Side-chain replacements in a nanobody designed against PqqD

The target is coenzyme PQQ synthesis protein D (PqqD) from Actinomycetes.

Target sequence: MPDLARLDPAFPPVRPSRHVRATVTDDGAMLLDLRGRGRWYALPASGARWWRHLAAGATADQAAEAVAAHYRIDPTRVRADIQAMVADLLSRGLLEIVGRKRRRWWPW

Starting nanobody, numbered sequentially along its chain: QVQLQESGGGLVQPGGSLRLSCAASGFTIDDYYMSWVRQAPGEGREWVSSIAGGGDTTWYADSVKGRFTIARDNVKNTLYLLMDSLKSDDTAVYYCAKFDARGWLSEPGYWGQGTQVTVSS

Co-folded model of the target and the binder:
Amino acid sequence: MPDLARLDPAFPPVRPSRHVRATVTDDGAMLLDLRGRGRWYALPASGARWWRHLAAGATADQAAEAVAAHYRIDPTRVRADIQAMVADLLSRGLLEIVGRKRRRWWPW
Amino acid sequence: QVQLQESGGGLVQPGGSLRLSCAASGFTIDDYYMSWVRQAPGEGREWVSSIAGGGDTTWYADSVKGRFTIARDNVKNTLYLLMDSLKSDDTAVYYCAKFDARGWLSEPGYWGQGTQVTVSS
Repeated sequence: MPDLARLDPAFPPVRPSRHVRATVTDDGAMLLDLRGRGRWYALPASGARWWRHLAAGATADQAAEAVAAHYRIDPTRVRADIQAMVADLLSRGLLEIVGRKRRRWWPW
Repeated sequence: QVQLQESGGGLVQPGGSLRLSCAASGFTIDDYYMSWVRQAPGEGREWVSSIAGGGDTTWYADSVKGRFTIARDNVKNTLYLLMDSLKSDDTAVYYCAKFDARGWLSEPGYWGQGTQVTVSS
């Protein structure tokens, strides 16, 4: 049986975009894109909790683990959902990739 | 068809109050995140307030917190913005917006024509 939770390939390191202002509550978050297009987004409670951990300096994986522990959900399921959420947030510019142009040369 | 019709704007003195209404048809407002957004002349759109579907959770921009209240009437399928202690900086066209779910995110997908609020000194 594959063990998906322990040695997951890292996302690129991500952080909240400098152009996003977040208003976070326990029941959800409003993310405001300050780049002048007048866009705003809502995250549900689980996404808001994930965002809060990320904004406090956690990695995407650490934030996912915190969400899984809080809701008592299988971490493997949470990780799959978080991977999709990170891709979506990146595509919208609500997250940005941290760091240099270096990439890991090996598959994980 | 999704329709949103804002009303209740007008001319008001600083310190005054207004209640904006957004009559919704073609969907049930309690099922969605809903927002108020405003646009002053020569400015981009500024998010004002949001309310979650199915509950009472609300969010406010810092510029309006403590002065504005977002509310929903599910019987009338109408969203409200109660504005108190109005200032000249609140002068704008106010729009009501309906969110659409897109995977993990909800984002505005539809808005009305807007209602003008003018706070004159």

All structures and binding outcomes described here are computed rather than measured.

The first step makes two replacements in the nanobody's CDR3 loop, S106D and E107Y. The variant ranks lower than the starting design, which remains the incumbent, the best design so far. Aspartate 106 keeps the serine's hydrogen bond to target A42, a bond between backbones that does not involve the side chain. Tyrosine 107 lies against target Y41 and R92 but cannot form the glutamate's salt bridge with R92, and binder L105 also loses touch with that arginine. The cost could come from these losses or from the new charge at 106, since the replacements arrive together.

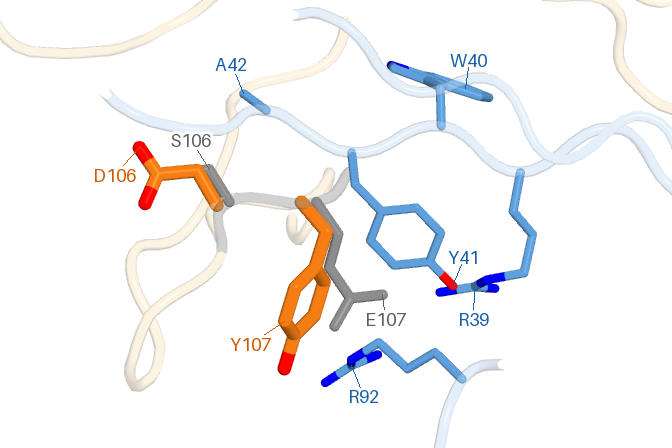
S106D and E107Y near target Y41, A42 and R92, with old side chains in gray, new ones in orange and target residues in blue. These views use one predicted model apiece and draw its polar contacts as dashes; the text follows the consensus of the predictions, so the two can differ.

The next step, R102N in CDR3, leaves predicted binding about the same. The binder's arginine only grazes target R92, and the shorter, neutral asparagine has no lasting contact with the target. There appears to be little here to lose, and the starting design stays.

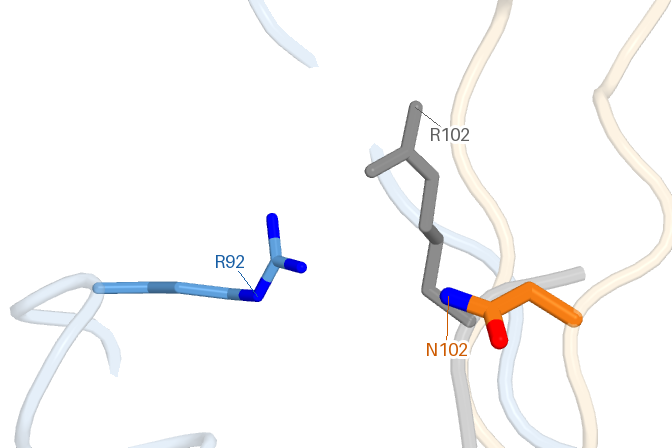
R102N, shown with target R92.

W104L, in the same loop, is predicted to strengthen binding. The tryptophan rests on D81 and M85 in a target helix, and leucine keeps both partners while adding target P44. Elsewhere, binder W59 gains target A29, and binder L105 exchanges target R92 for D88. A compact hydrophobic side chain may let the loop settle better in this design, although the gain could also lie in those neighboring adjustments. The L104 variant becomes the incumbent.

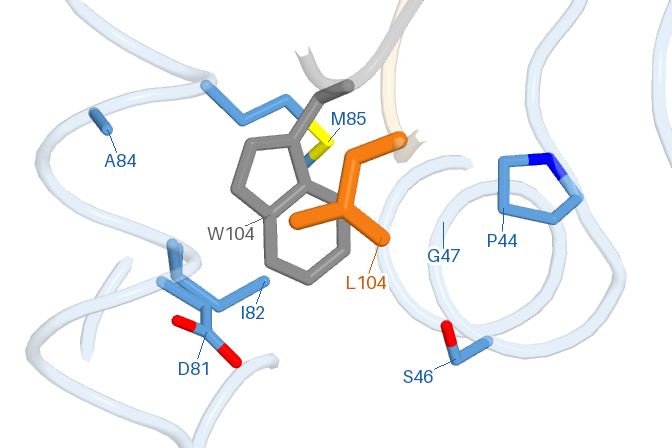
W104L among target P44, D81 and M85.

Two CDR3 replacements, F99W and G103R, come next. By the model, the variant is far less likely to bind, and both are discarded. In the incumbent, F99 sits among target W40, Y41 and A42, while G103 makes no persistent contact. The variant cannot be placed reliably on the target, so its contacts are unknown. Tryptophan may be too large for the space at 99, or arginine may disturb a loop shape that glycine allows.

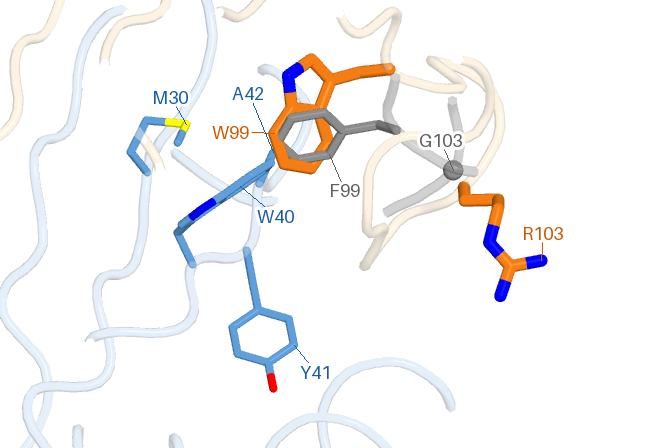
F99W and G103R, with target M30, W40, Y41 and A42.

The single CDR3 replacement P108N is expected to reduce affinity sharply. Proline 108 lies against target W40, a residue also met by binder S35, V37, W47, F99 and W111. With asparagine, no dependable binding arrangement emerges. Proline both offers a nonpolar ring and restricts the backbone, and a flexible polar residue plausibly fails in both roles. The incumbent keeps P108.

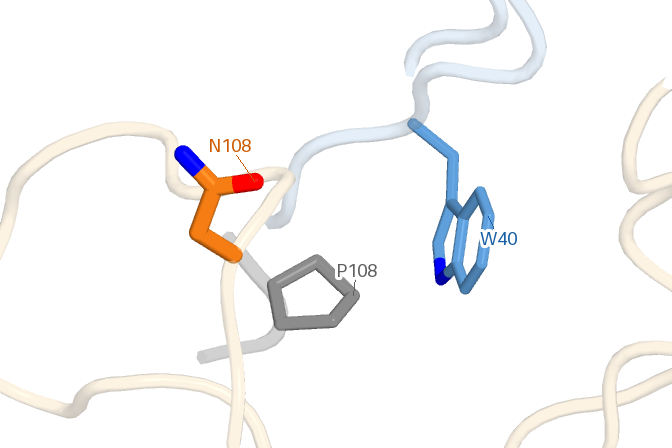
P108N beside target W40, with the variant laid onto the earlier design's pose.

Combining G55T in CDR2 with E107F in CDR3 gives a design that is predicted to bind more tightly. Neither glycine nor threonine at 55 holds a steady contact at this stage. Phenylalanine 107 gives up the salt bridge to target R92 but stays against target Y41, a reasonable partner for an aromatic ring. Binder L105 regains target R92 while losing L43, and binder S106 now also rests against target A42. The contacts do not reveal which replacement is responsible, and both pass into the incumbent.

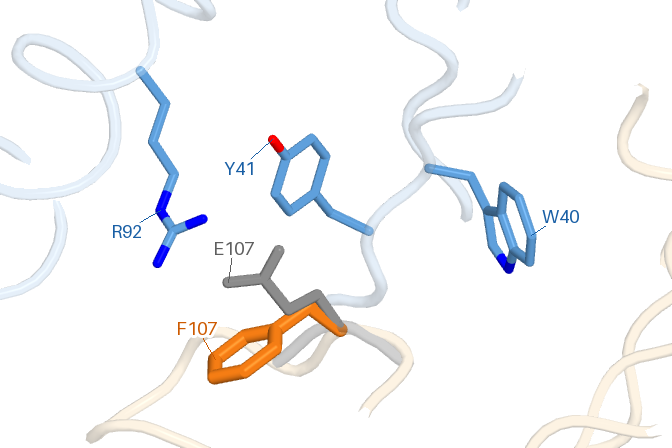
E107F beside target W40, Y41 and R92.

Y33F removes a hydroxyl group from CDR1 and is expected to enhance affinity. The tyrosine touches target M30 and A42 and forms a hydrogen bond to the backbone of L43. Phenylalanine loses that bond and the M30 contact, lying instead along target A42, L43 and P44. Binder W47, T55 and W59 also pick up contacts with target M30, D27 and T25, respectively. A buried hydroxyl must repay the cost of leaving water, so a well-seated nonpolar ring may be worth more here than the hydrogen bond. F33 is carried forward.

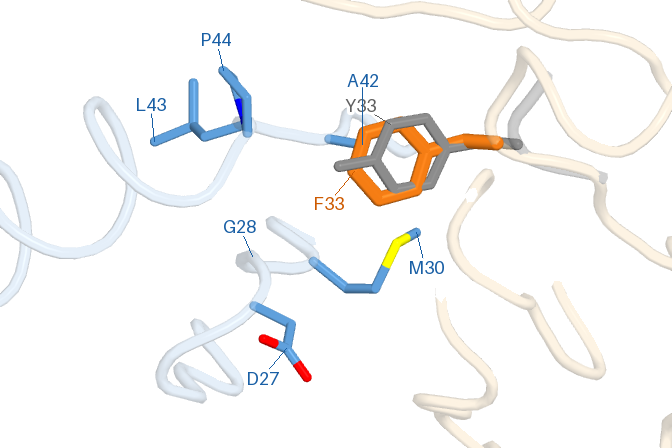
Y33F with target M30, A42, L43 and P44.

With S106A and P108V together in CDR3, the design ranks far lower. The incumbent's S106 meets target A42 and its P108 meets target W40, but the variant yields no trustworthy complex to compare. Alanine can in principle make the same backbone hydrogen bond as serine, and P108N was very costly alone, so suspicion falls on the loss of proline. The paired step cannot establish this, and neither replacement is kept.

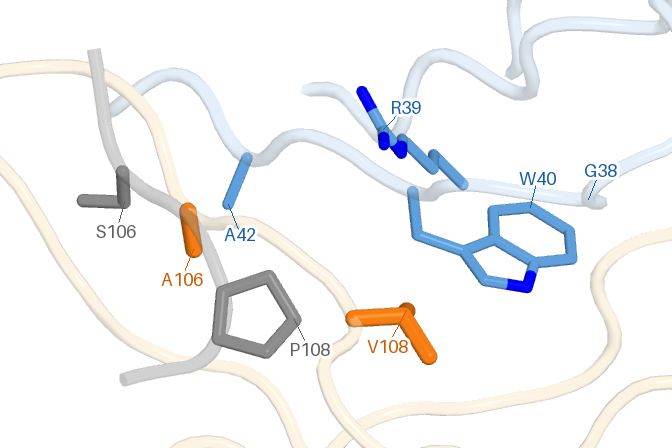
S106A and P108V near target G38, R39, W40 and A42.

F107E returns the starting glutamate to CDR3, and the ranking hardly moves. Glutamate keeps the contact with target Y41 and restores the salt bridge to R92, while binder F33 and F99 both gain target M30. Against this, a salt bridge that the incumbent makes between binder R102 and target D88 disappears. The gains and the loss may offset each other. The tie also cautions against crediting phenylalanine for the earlier result of G55T with E107F. The incumbent retains F107.

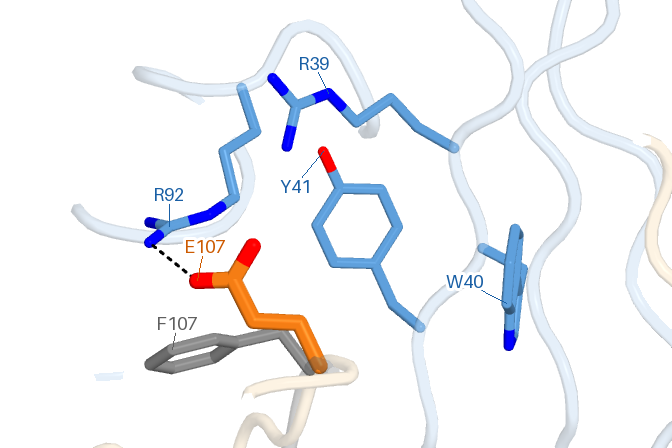
F107E with target R39, W40, Y41 and R92.

The following step, F99M in CDR3, is predicted to strengthen binding. Phenylalanine touches target W40, Y41 and A42, whereas methionine touches only W40 and Y41, so the contacts alone do not explain the gain. One possibility is that a nonaromatic hydrophobic chain fits beside target W40 more easily than a rigid ring. That would agree with the poor showing of the variant containing F99W. M99 joins the incumbent.

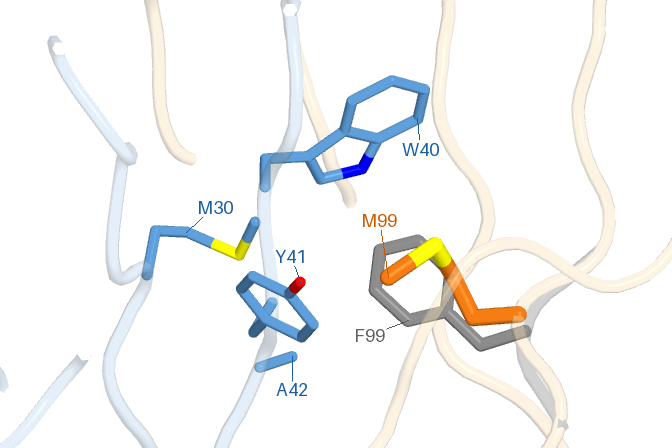
F99M against target M30, W40, Y41 and A42.

When L104Y is made in CDR3, the nanobody is predicted to bind more weakly. Tyrosine preserves the leucine's contacts with target P44, D81 and M85, reaches S46 as well, and forms a hydrogen bond to D81. These additions do not account for a loss. Perhaps stripping water from the hydroxyl and the target's carboxylate costs more than their bond returns. As at binder position 33, the side chain with the extra hydrogen bond ranks lower, and L104 stays.

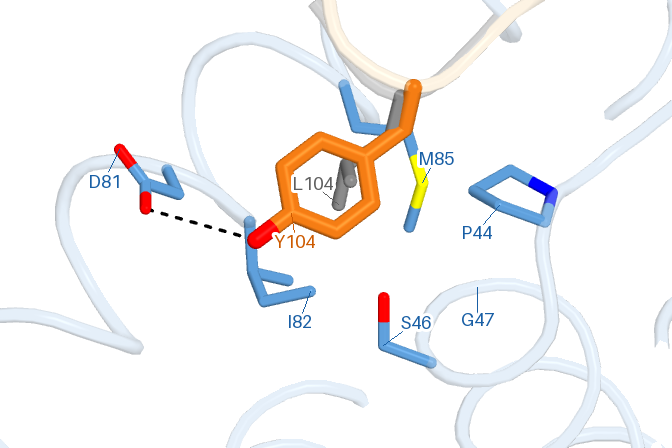
L104Y among target P44, S46, D81 and M85.

F107E is now tried in the design carrying M99, and expected affinity is essentially unchanged. Both side chains lie against target Y41, and glutamate again adds its salt bridge to target R92, this time without changes elsewhere. Charged groups are well satisfied by water, which may be why pairing them brings no net benefit. The incumbent stands.

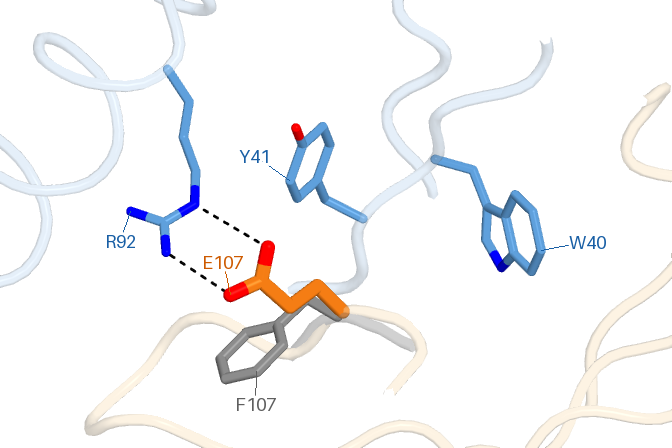
F107E beside target W40, Y41 and R92.

Pairing M99L with F107E produces a variant that ranks about level with the incumbent. Leucine 99 holds on to target W40 but not Y41, while glutamate 107 touches Y41 and pairs with target R92. Because F107E alone is neutral in this same design, leucine seems an adequate substitute for methionine. This suggests that an aliphatic contact with target W40 is the main requirement at 99. Neither replacement is adopted.

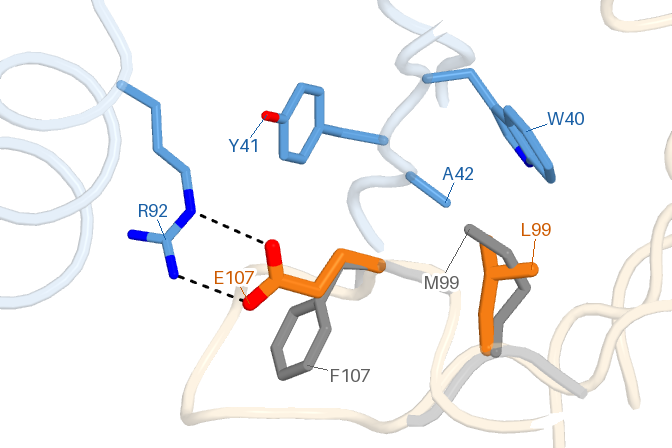
M99L and F107E with target W40, Y41, A42 and R92.

S106Y puts a much larger side chain into CDR3, with no appreciable effect on predicted binding. Tyrosine maintains the serine's contact and backbone hydrogen bond with target A42 and extends to target P44. The useful interaction here seems to belong to the main chain, with the added ring contributing little on balance. The incumbent keeps its serine.

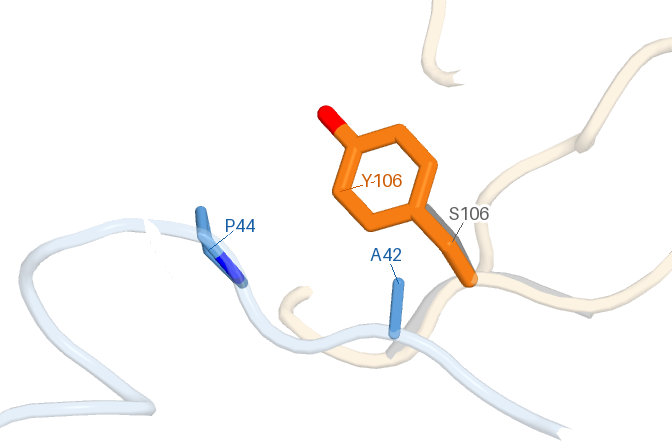
S106Y next to target A42 and P44.

In CDR1, S35V is predicted to weaken binding greatly. Serine 35 both touches target W40 and forms a hydrogen bond with it, and the valine variant has no convincing placement on the target. Valine lacks the hydroxyl and adds branched bulk, so it may deprive the tryptophan of a polar partner, crowd it, or both. S35 is retained.

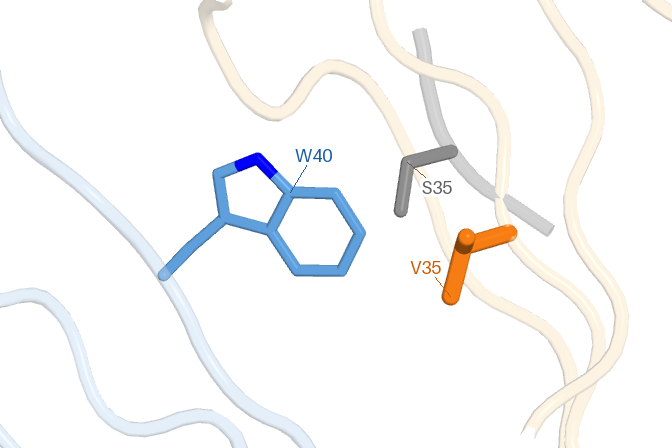
S35V, shown with target W40.

The next step joins S35G in CDR1 to L104T in CDR3. This variant is much less likely to bind, by the model, and is set aside. Its position on the target is too uncertain for new contacts to be read. Glycine removes the hydroxyl that bonds to target W40, and threonine offers less nonpolar surface than leucine to target P44 and M85. Either could matter. If position 35 is the cause, the missing hydroxyl would explain both this result and S35V, whereas crowding could not apply to glycine.

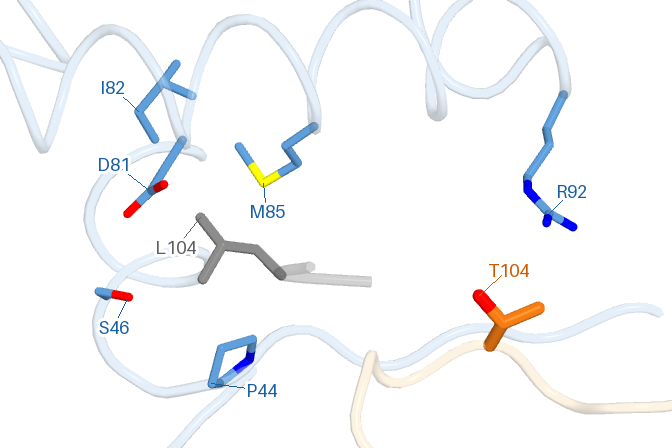
L104T near target P44, D81 and M85, with the variant laid onto the earlier design's pose.

L104W restores the starting tryptophan in CDR3 and ranks about the same as the incumbent. The large ring retains target P44, D81 and M85 and spreads onto S46, G47 and I82. This is a broader footprint than tryptophan had in the starting design, where leucine outranked it. The intervening replacements may have changed how the ring sits, so a preference seen in one design need not carry over to another. The tie also argues against size alone as the trouble with tyrosine. L104 remains.

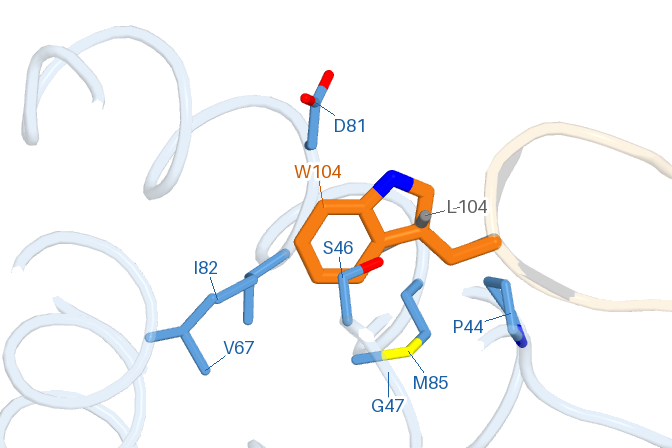
L104W among target P44, S46, G47, D81, I82 and M85.

With F107M in CDR3, predicted affinity stays about where it was. Methionine keeps the contact with target Y41 and reaches target R92, while binder L105 loses its own contact with that arginine. Phenylalanine, glutamate and methionine all lie against Y41, which may be why such different side chains serve equally well. The replacement is not carried forward.

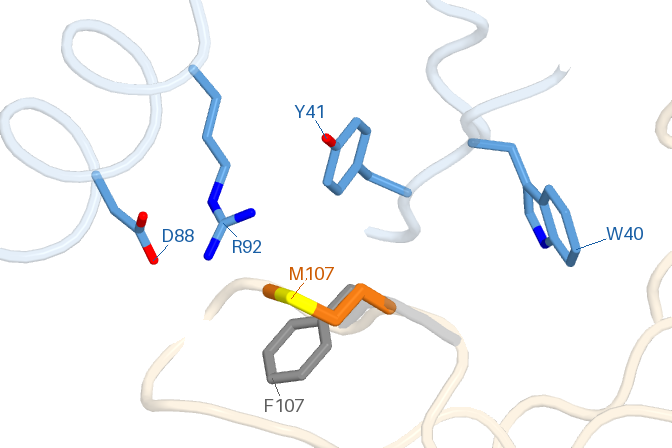
F107M with target W40, Y41, D88 and R92.

The best design overall is the incumbent carrying Y33F, G55T, F99M, W104L and E107F. It ranks far higher than the starting nanobody, and its interface is predicted with confidence.

Final sequence: QVQLQESGGGLVQPGGSLRLSCAASGFTIDDYFMSWVRQAPGEGREWVSSIAGGTDTTWYADSVKGRFTIARDNVKNTLYLLMDSLKSDDTAVYYCAKMDARGLLSFPGYWGQGTQVTVSS

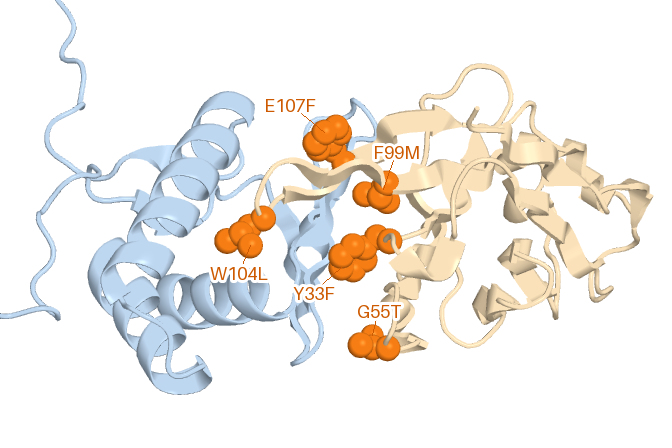
The whole final complex, with the target in pale blue, the binder in pale orange and the side chains that differ from the start as orange spheres.

The predictions favor a binder that surrounds W40 on the target's strand surface. Binder S35, V37, W47, A97, M99, P108 and W111 all meet this tryptophan. Among those varied, the small hydrogen-bonding serine at 35 and the proline at 108 look the least replaceable, since every variant lacking either ranks far lower. Position 99 does best with a nonaromatic hydrophobic side chain, methionine or apparently leucine. Alongside, the model prefers phenylalanine to tyrosine at binder 33, against target A42, L43 and P44. Binder 106 supplies a backbone hydrogen bond to target A42 with either serine or tyrosine.

Toward the target's helices, the favored designs place leucine or tryptophan at binder 104 against P44, D81 and M85, with binder L105 reaching target Y41, D88 and L89. Binder 107 can cover target Y41 with phenylalanine, methionine or glutamate, and its salt bridge to target R92 is optional. On the other side, binder W59 lies across target T23, T25 and G28 to M30, binder T57 forms a hydrogen bond to target D27, and binder D62 pairs with target R21, although no step tests these positions. The predictions argue against replacing S35 or P108 and against tyrosine at 104. They also disfavor F99W with G103R and S106D with E107Y, each judged only as a pair.